Mutating a minibinder against an HTH iclR-type domain-containing protein

The target is an HTH iclR-type domain-containing protein from Chloroflexota.

Target sequence: MYTHIYWQAWHALDAPGQQVLLTMPLAQGGTIAQISALSGLDEPTVDNALATLAHRSLVQVGGTLTDRRYTIHRLTETFLLTEALKWQT

Starting binder: SDEDEAEMFEIFKGILERLLENPEEFSIIFPKRIKDLLEEAAEIDAEIYEEAKEKFLDFFENHKDNHPELADEVKELFEDD

None of these binders has been made or tested, and all structures and binding effects are computed predictions.

1. Q: What does p.Glu51Ile do in the binder's third helix? A: Predicted binding is stronger. Glu51 only grazes the target's Leu85 and Lys86, whereas isoleucine rests against Lys86 and Gln88. Both have carbon segments that a nonpolar side chain can cover, which may outweigh the contact lost between binder Arg33 and target Gln28. This design becomes the parent, the basis for further mutations.

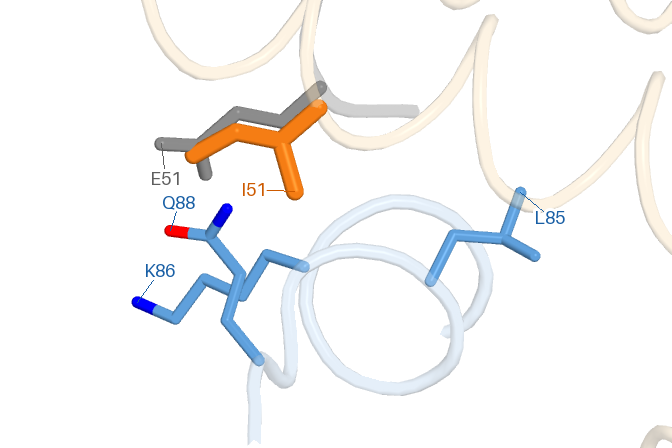
p.Glu51Ile beside target Leu85, Lys86 and Gln88, with the old side chain in gray, the new one in orange and target residues in blue. These views use one predicted model apiece and draw its polar contacts as dashes; the discussion ignores those that don't recur across predictions.

2. Q: How does p.Phe30Tyr fare in the second helix? A: The modelled interaction gets weaker. Phe30 lies against the target's Leu26, but tyrosine finds no lasting contact. Its extra hydroxyl is probably awkward beside this hydrophobic surface, and the parent keeps phenylalanine.

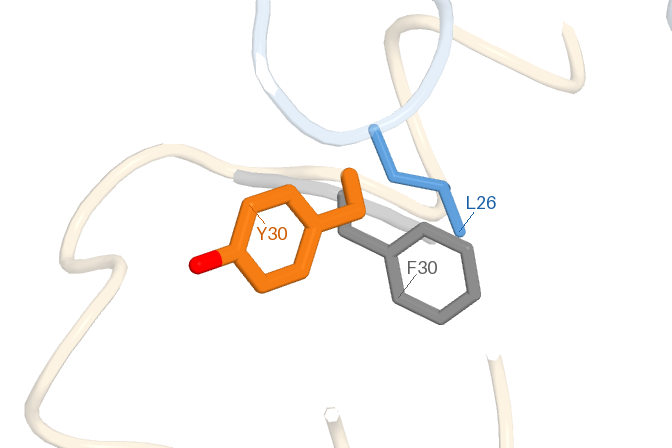
p.Phe30Tyr with target Leu26.

3. Q: What follows from p.Leu19Glu in the first helix? A: It is predicted to be harmful. The binder's Leu19 bridges target Leu26 and Leu38, while glutamate reaches only Leu38, and several contacts shift elsewhere. A carboxylate is likely a poor partner for two leucines. The mutation is dropped.

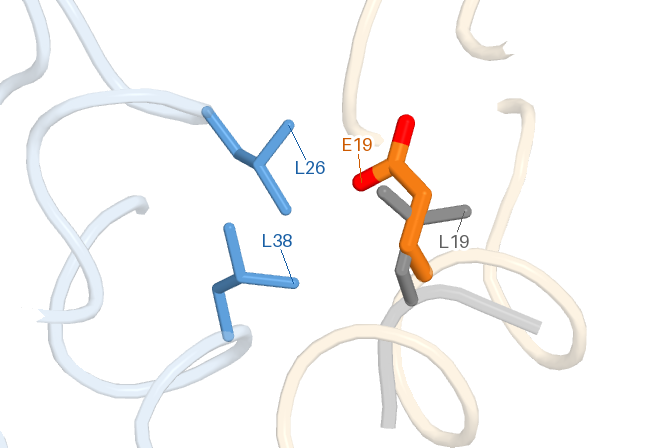
p.Leu19Glu with target Leu26 and Leu38.

4. Q: What happens with p.Glu40Trp in the second helix? A: Predicted binding is reduced. The salt bridge from Glu40 to the target's Arg74 disappears, and tryptophan makes no consistent contact in its place. The binder's third helix also loses contacts with target Leu85 and Lys86. Charge appears more useful here than bulk, and Glu40 stays.

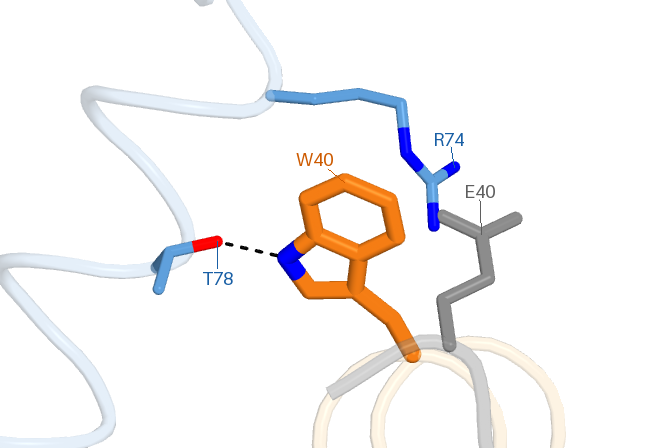
p.Glu40Trp near target Arg74 and Thr78, with the old binder overlaid on the new pose.

5. Q: How do p.Ile34Thr and p.Ile51Val, in the second and third helices, work together? A: The pair is predicted to diminish binding. Ile34 sits against the target's Leu81, which the smaller, polar threonine only brushes. Val51 keeps isoleucine's partners, target Lys86 and Gln88. Looser packing at position 34 is plausible, but this design cannot separate the two effects. Neither mutation is kept.

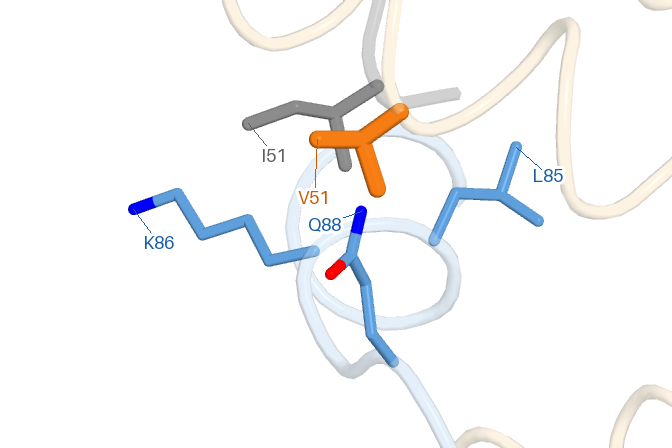
p.Ile51Val with target Leu85, Lys86 and Gln88.

6. Q: What comes of p.Leu37Arg in the second helix? A: Predicted binding is improved. Arginine preserves leucine's packing against target Arg74, Glu77 and Leu81 and adds a salt bridge to Glu77. Binder Arg33 also settles against target Gln28 and Glu77. A long carbon chain with a charged tip seems to suit this mixed surface, despite the like charge of target Arg74 nearby. This is the new parent.

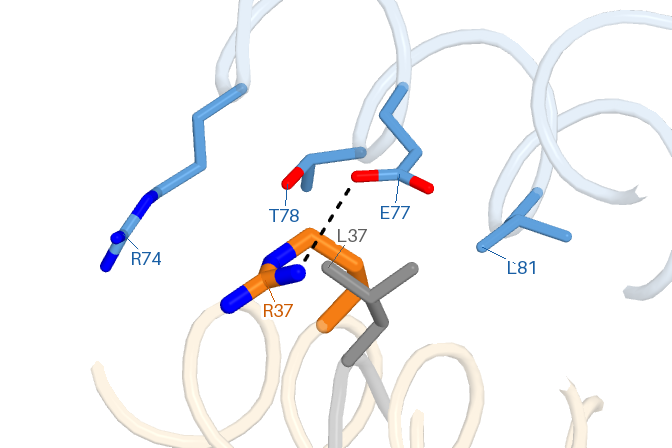
p.Leu37Arg with target Arg74, Glu77, Thr78 and Leu81.

7. Q: What is the effect of p.Phe12Arg in the first helix with p.Glu40Asn in the second? A: Predicted binding is much weaker. The binder no longer has a reliably modelled position on the target. In the parent, Phe12 nestles among target Leu22, Leu26, Leu81, Ala84 and Leu85, and Glu40 pairs with target Arg74. Burying a charge in that hydrophobic patch would be costly, and asparagine cannot form a salt bridge, so either could contribute. Both are discarded.

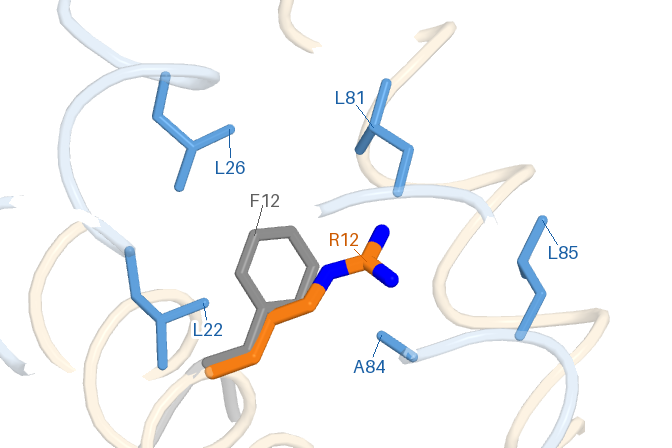
p.Phe12Arg with target Leu22, Leu26, Leu81, Ala84 and Leu85.

8. Q: How does p.Leu19Glu behave in the parent that carries Arg37? A: The modelled interaction gets weaker here too. Glutamate again holds on to target Leu38 and lets go of Leu26, and binder Arg18 loses its packing against target Ser39. The same result in two backgrounds supports a preference for a nonpolar residue, and Leu19 remains.

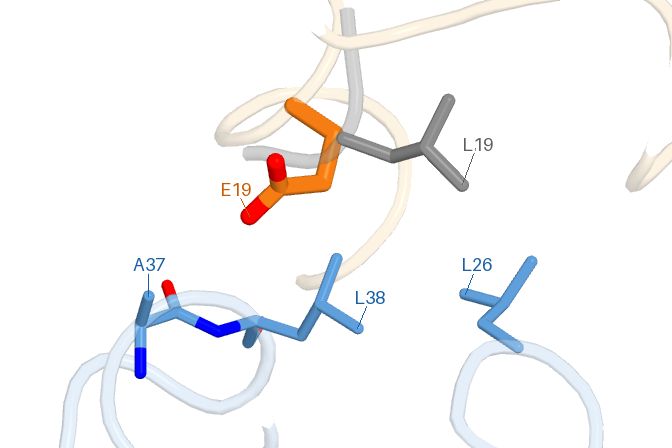
p.Leu19Glu with target Leu26, Ala37 and Leu38.

9. Q: What does p.Leu38Arg do in the binder's second helix? A: It is predicted to be very harmful. The binder's Leu38 hardly reaches target Thr82, and arginine has no stable partner on the target. Yet binder Phe12, Arg33 and Ile51 each lose a contact. The leucine may help hold the binder's own helices in place, a job a charged residue would do poorly. The parent stands.

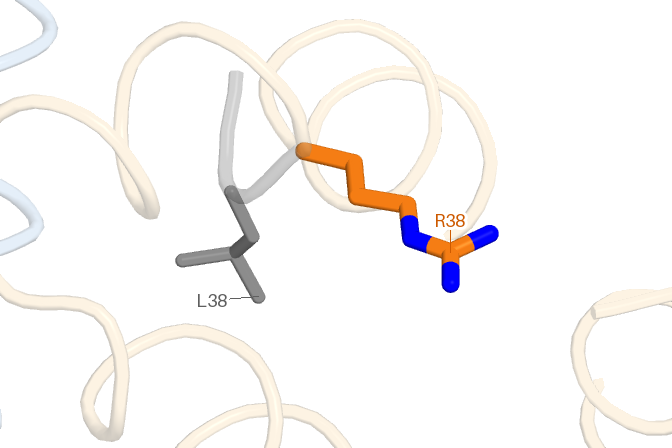
p.Leu38Arg, with the old binder overlaid on the new pose and no target residue near enough to draw.

10. Q: What about p.Ala6Arg in the first helix with p.Ile28Leu in the loop after it? A: Together they are predicted to boost binding. Arginine, like alanine, touches target Trp87, and might cover more of its ring. Neither residue at binder position 28 contacts the target consistently. Binder Glu25 gains a backbone hydrogen bond to target Gln34, while binder Asp4 and Glu5 lose some packing. The credit cannot be divided, and both mutations enter the parent.

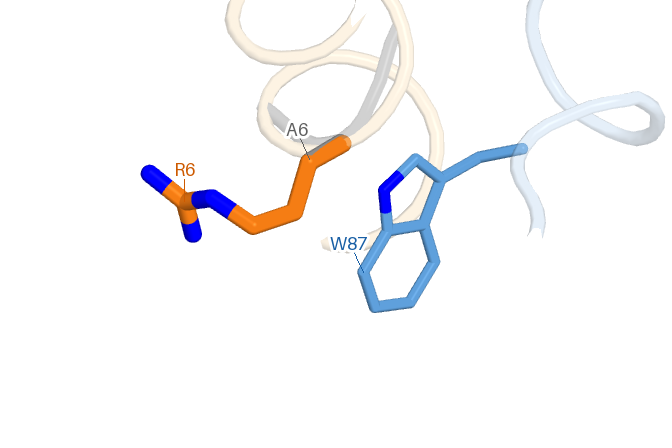
p.Ala6Arg with target Trp87.

11. Q: How do p.Phe30Asn and p.Ile48Phe, in the second and third helices, fare? A: Predicted binding is sharply reduced. Asn30 gives up target Leu26, while Phe48 extends isoleucine's contact with target Thr82 to Leu85 and Lys86. The binder's loop rearranges its contacts, with Glu25 and Phe26 both leaving target Gln34. Losing Leu26 echoes the tyrosine design, although the larger Phe48 could also be responsible. The pair is set aside.

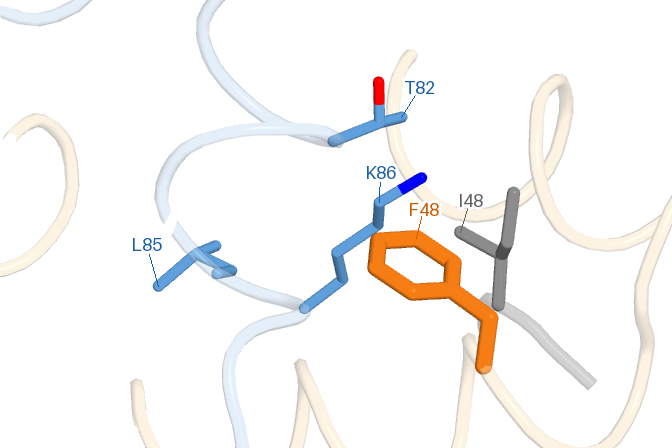
p.Ile48Phe with target Thr82, Leu85 and Lys86.

12. Q: What happens with p.Ala41Ile in the second helix? A: The modelled interaction gets far weaker. Isoleucine presses against target Thr78 and Thr82, which alanine only skims. However, binder Ile15 loses target Leu38, binder Ile48 loses target Thr82, and the Glu25 hydrogen bond goes. The extra bulk may act as a wedge between the proteins, so alanine is retained.

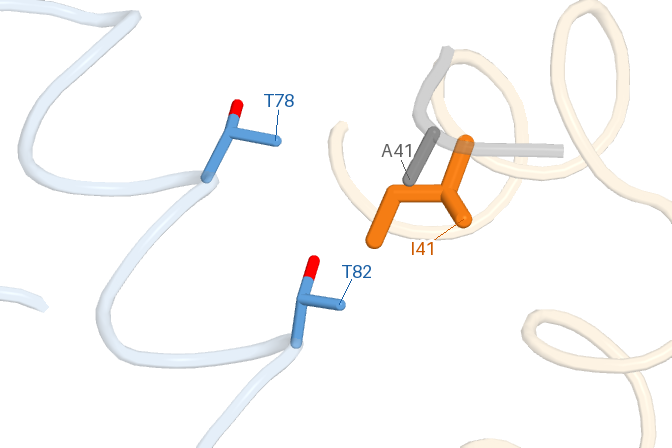
p.Ala41Ile with target Thr78 and Thr82.

13. Q: What does p.Glu5Asn do in the first helix? A: Predicted binding is essentially unchanged. Glu5 forms a salt bridge with target Lys86 but sits near the like charge of target Glu83. Asparagine gives up that bridge, hydrogen bonds to Glu83 and its backbone, and still lies against Lys86 and Trp87. The gains and losses seem to cancel, and the parent keeps Glu5.

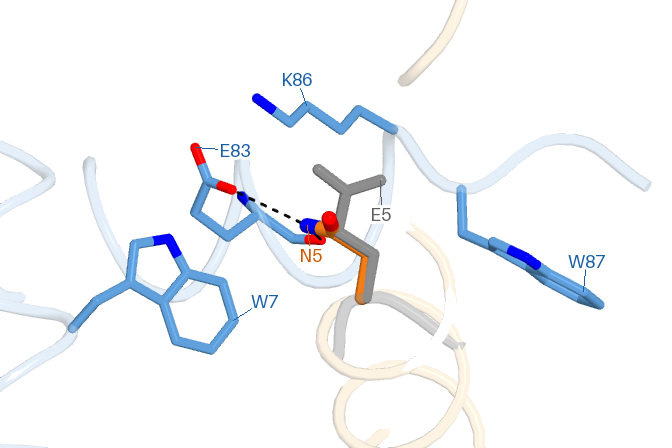
p.Glu5Asn with target Trp7, Glu83, Lys86 and Trp87.

14. Q: What follows from p.Arg18Gln in the first helix? A: It is predicted to diminish binding. Arg18 hydrogen bonds to the backbone of target Leu38 and Ser39 and packs along them and Gly40. The shorter glutamine bonds to the backbone of target Ala37 instead and packs only against Leu38. Arginine's reach and positive charge probably suit the exposed carbonyls at the end of this target helix. Arg18 stays.

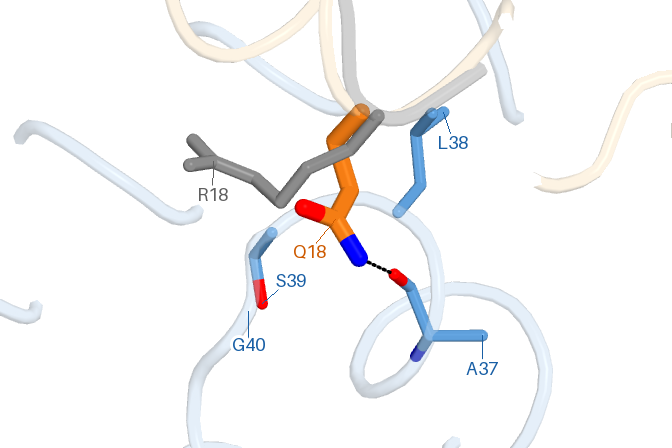
p.Arg18Gln with target Ala37, Leu38, Ser39 and Gly40.

15. Q: How do p.Leu19Met in the first helix and p.Lys55Asn in the third combine? A: Predicted binding is weaker. Methionine keeps both of leucine's partners, target Leu26 and Leu38. Asn55 retains lysine's hydrogen bond to the backbone of target Trp87 and adds one to that of Leu85, but stops packing against Trp87. Binder Glu25 also loses its hydrogen bond. Either mutation could account for the result, and neither goes forward.

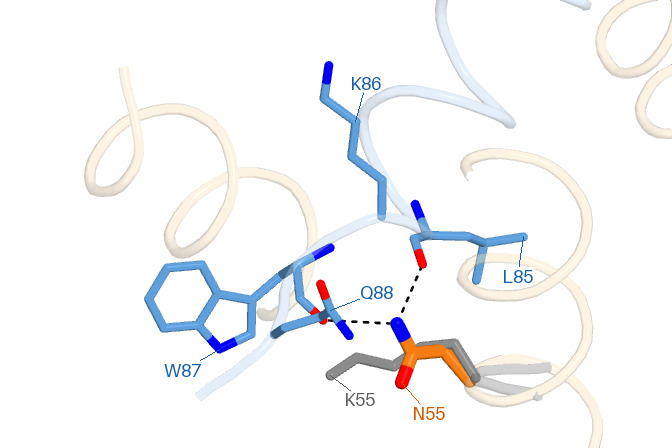
p.Lys55Asn with target Leu85, Lys86, Trp87 and Gln88.

16. Q: What comes of p.Phe26Val in the loop between the first two helices? A: The mutation is predicted to be harmful. The binder's Phe26 spans target Gln34 and Leu38, but valine touches only Leu38. Neighbouring Glu25 loses its bond to Gln34 as well, suggesting that the large ring helps seat the loop. Phenylalanine remains in the parent.

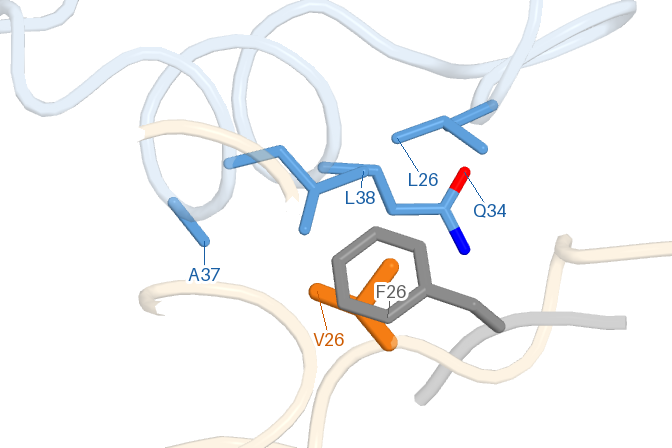
p.Phe26Val with target Leu26, Gln34, Ala37 and Leu38.

17. Q: What is the effect of p.Phe9Leu in the first helix? A: Predicted binding is greatly reduced. Phe9 touches target Ala84 and Trp87, and leucine keeps only Trp87. Binder Asp4 and Glu5 regain some packing, but Ile15, Glu25 and Phe56 each lose a contact. The aromatic ring may help set how the whole helix lies on the target. The mutation is not kept.

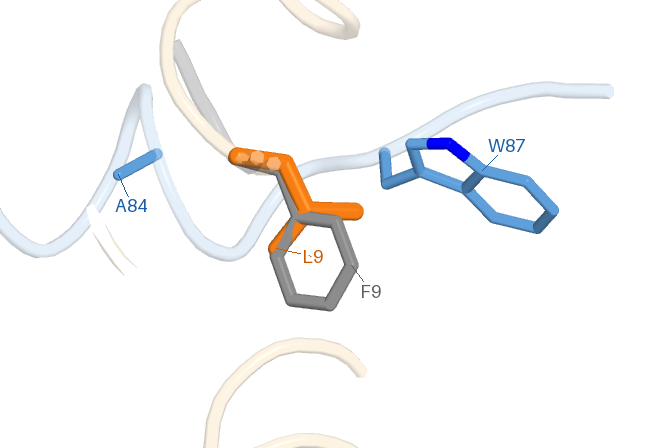
p.Phe9Leu with target Ala84 and Trp87.

18. Q: How does p.Arg33Gly fare in the second helix? A: The modelled interaction gets much weaker. Arg33 hydrogen bonds to the backbone of target Pro25, rests against Gln28 and forms a salt bridge with Glu77. Glycine offers none of this, and its flexibility may also loosen the helix. The parent keeps arginine.

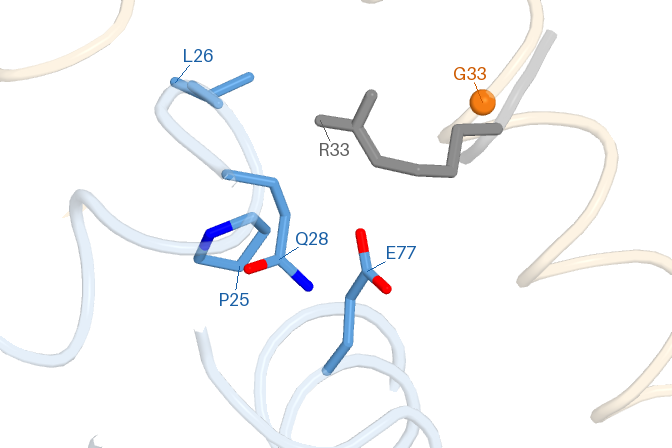
p.Arg33Gly with target Pro25, Leu26, Gln28 and Glu77.

19. Q: What happens when p.Glu5Asn in the first helix joins p.Ile34Leu in the second? A: Predicted binding is far weaker. Asn5 makes the same contacts as in design 13, and Leu34, like isoleucine, touches target Leu81. Since p.Glu5Asn alone is predicted to be harmless in this parent, suspicion falls on p.Ile34Leu or the combination, though the contacts do not explain the drop. Neither is adopted.

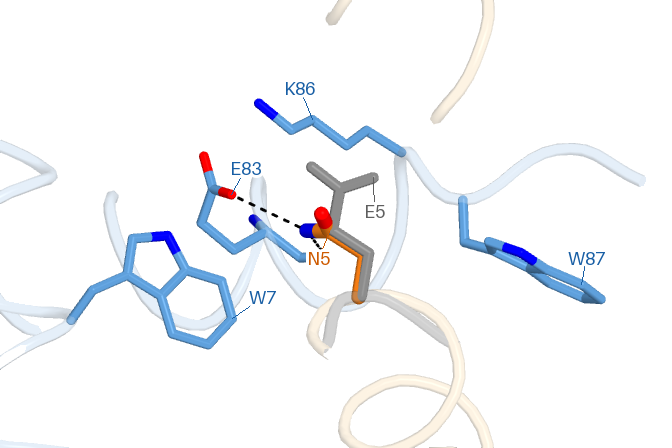
p.Glu5Asn with target Trp7, Glu83, Lys86 and Trp87.

The best overall is design 10, which carries p.Ala6Arg, p.Ile28Leu, p.Leu37Arg and p.Glu51Ile. Its interface is modelled with confidence, and its predicted binding is much stronger than that of the starting binder.

Final binder: SDEDEREMFEIFKGILERLLENPEEFSLIFPKRIKDRLEEAAEIDAEIYEIAKEKFLDFFENHKDNHPELADEVKELFEDD

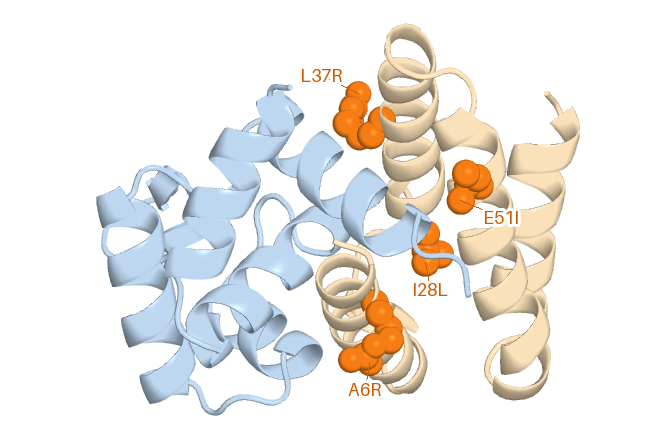
The final complex, with the target in pale blue, the binder in pale orange and side chains that differ from the start as orange spheres.

What does this target want from a binder? The predictions favor hydrophobic cover for its Leu22, Leu26, Leu38, Leu81, Ala84 and Leu85. Binder Phe12 lies at the centre, supported by Met8, Ile11, Ile15 and Leu16, although none of these was mutated alone. Single mutations support aromatic rings at binder positions 9, 26 and 30, a nonpolar residue at 19 and isoleucine at 51. Isoleucine also looks preferable at 34, on less direct evidence.

Around that patch, the predictions favor long, charged side chains: binder Arg18 for the backbone of target Leu38 and Ser39, binder Arg33 and Arg37 for target Glu77, and binder Glu40 for target Arg74. Binder Arg6 and Leu28 are favored as a pair, and position 5 accepts glutamate or asparagine.

The models argue against a negative charge at binder position 19, a hydroxyl on the ring at 30, arginine at 38, added bulk at 41, and shorter side chains at 9, 18, 26 or 33. A new contact appears worthwhile mainly when the surrounding interface stays seated.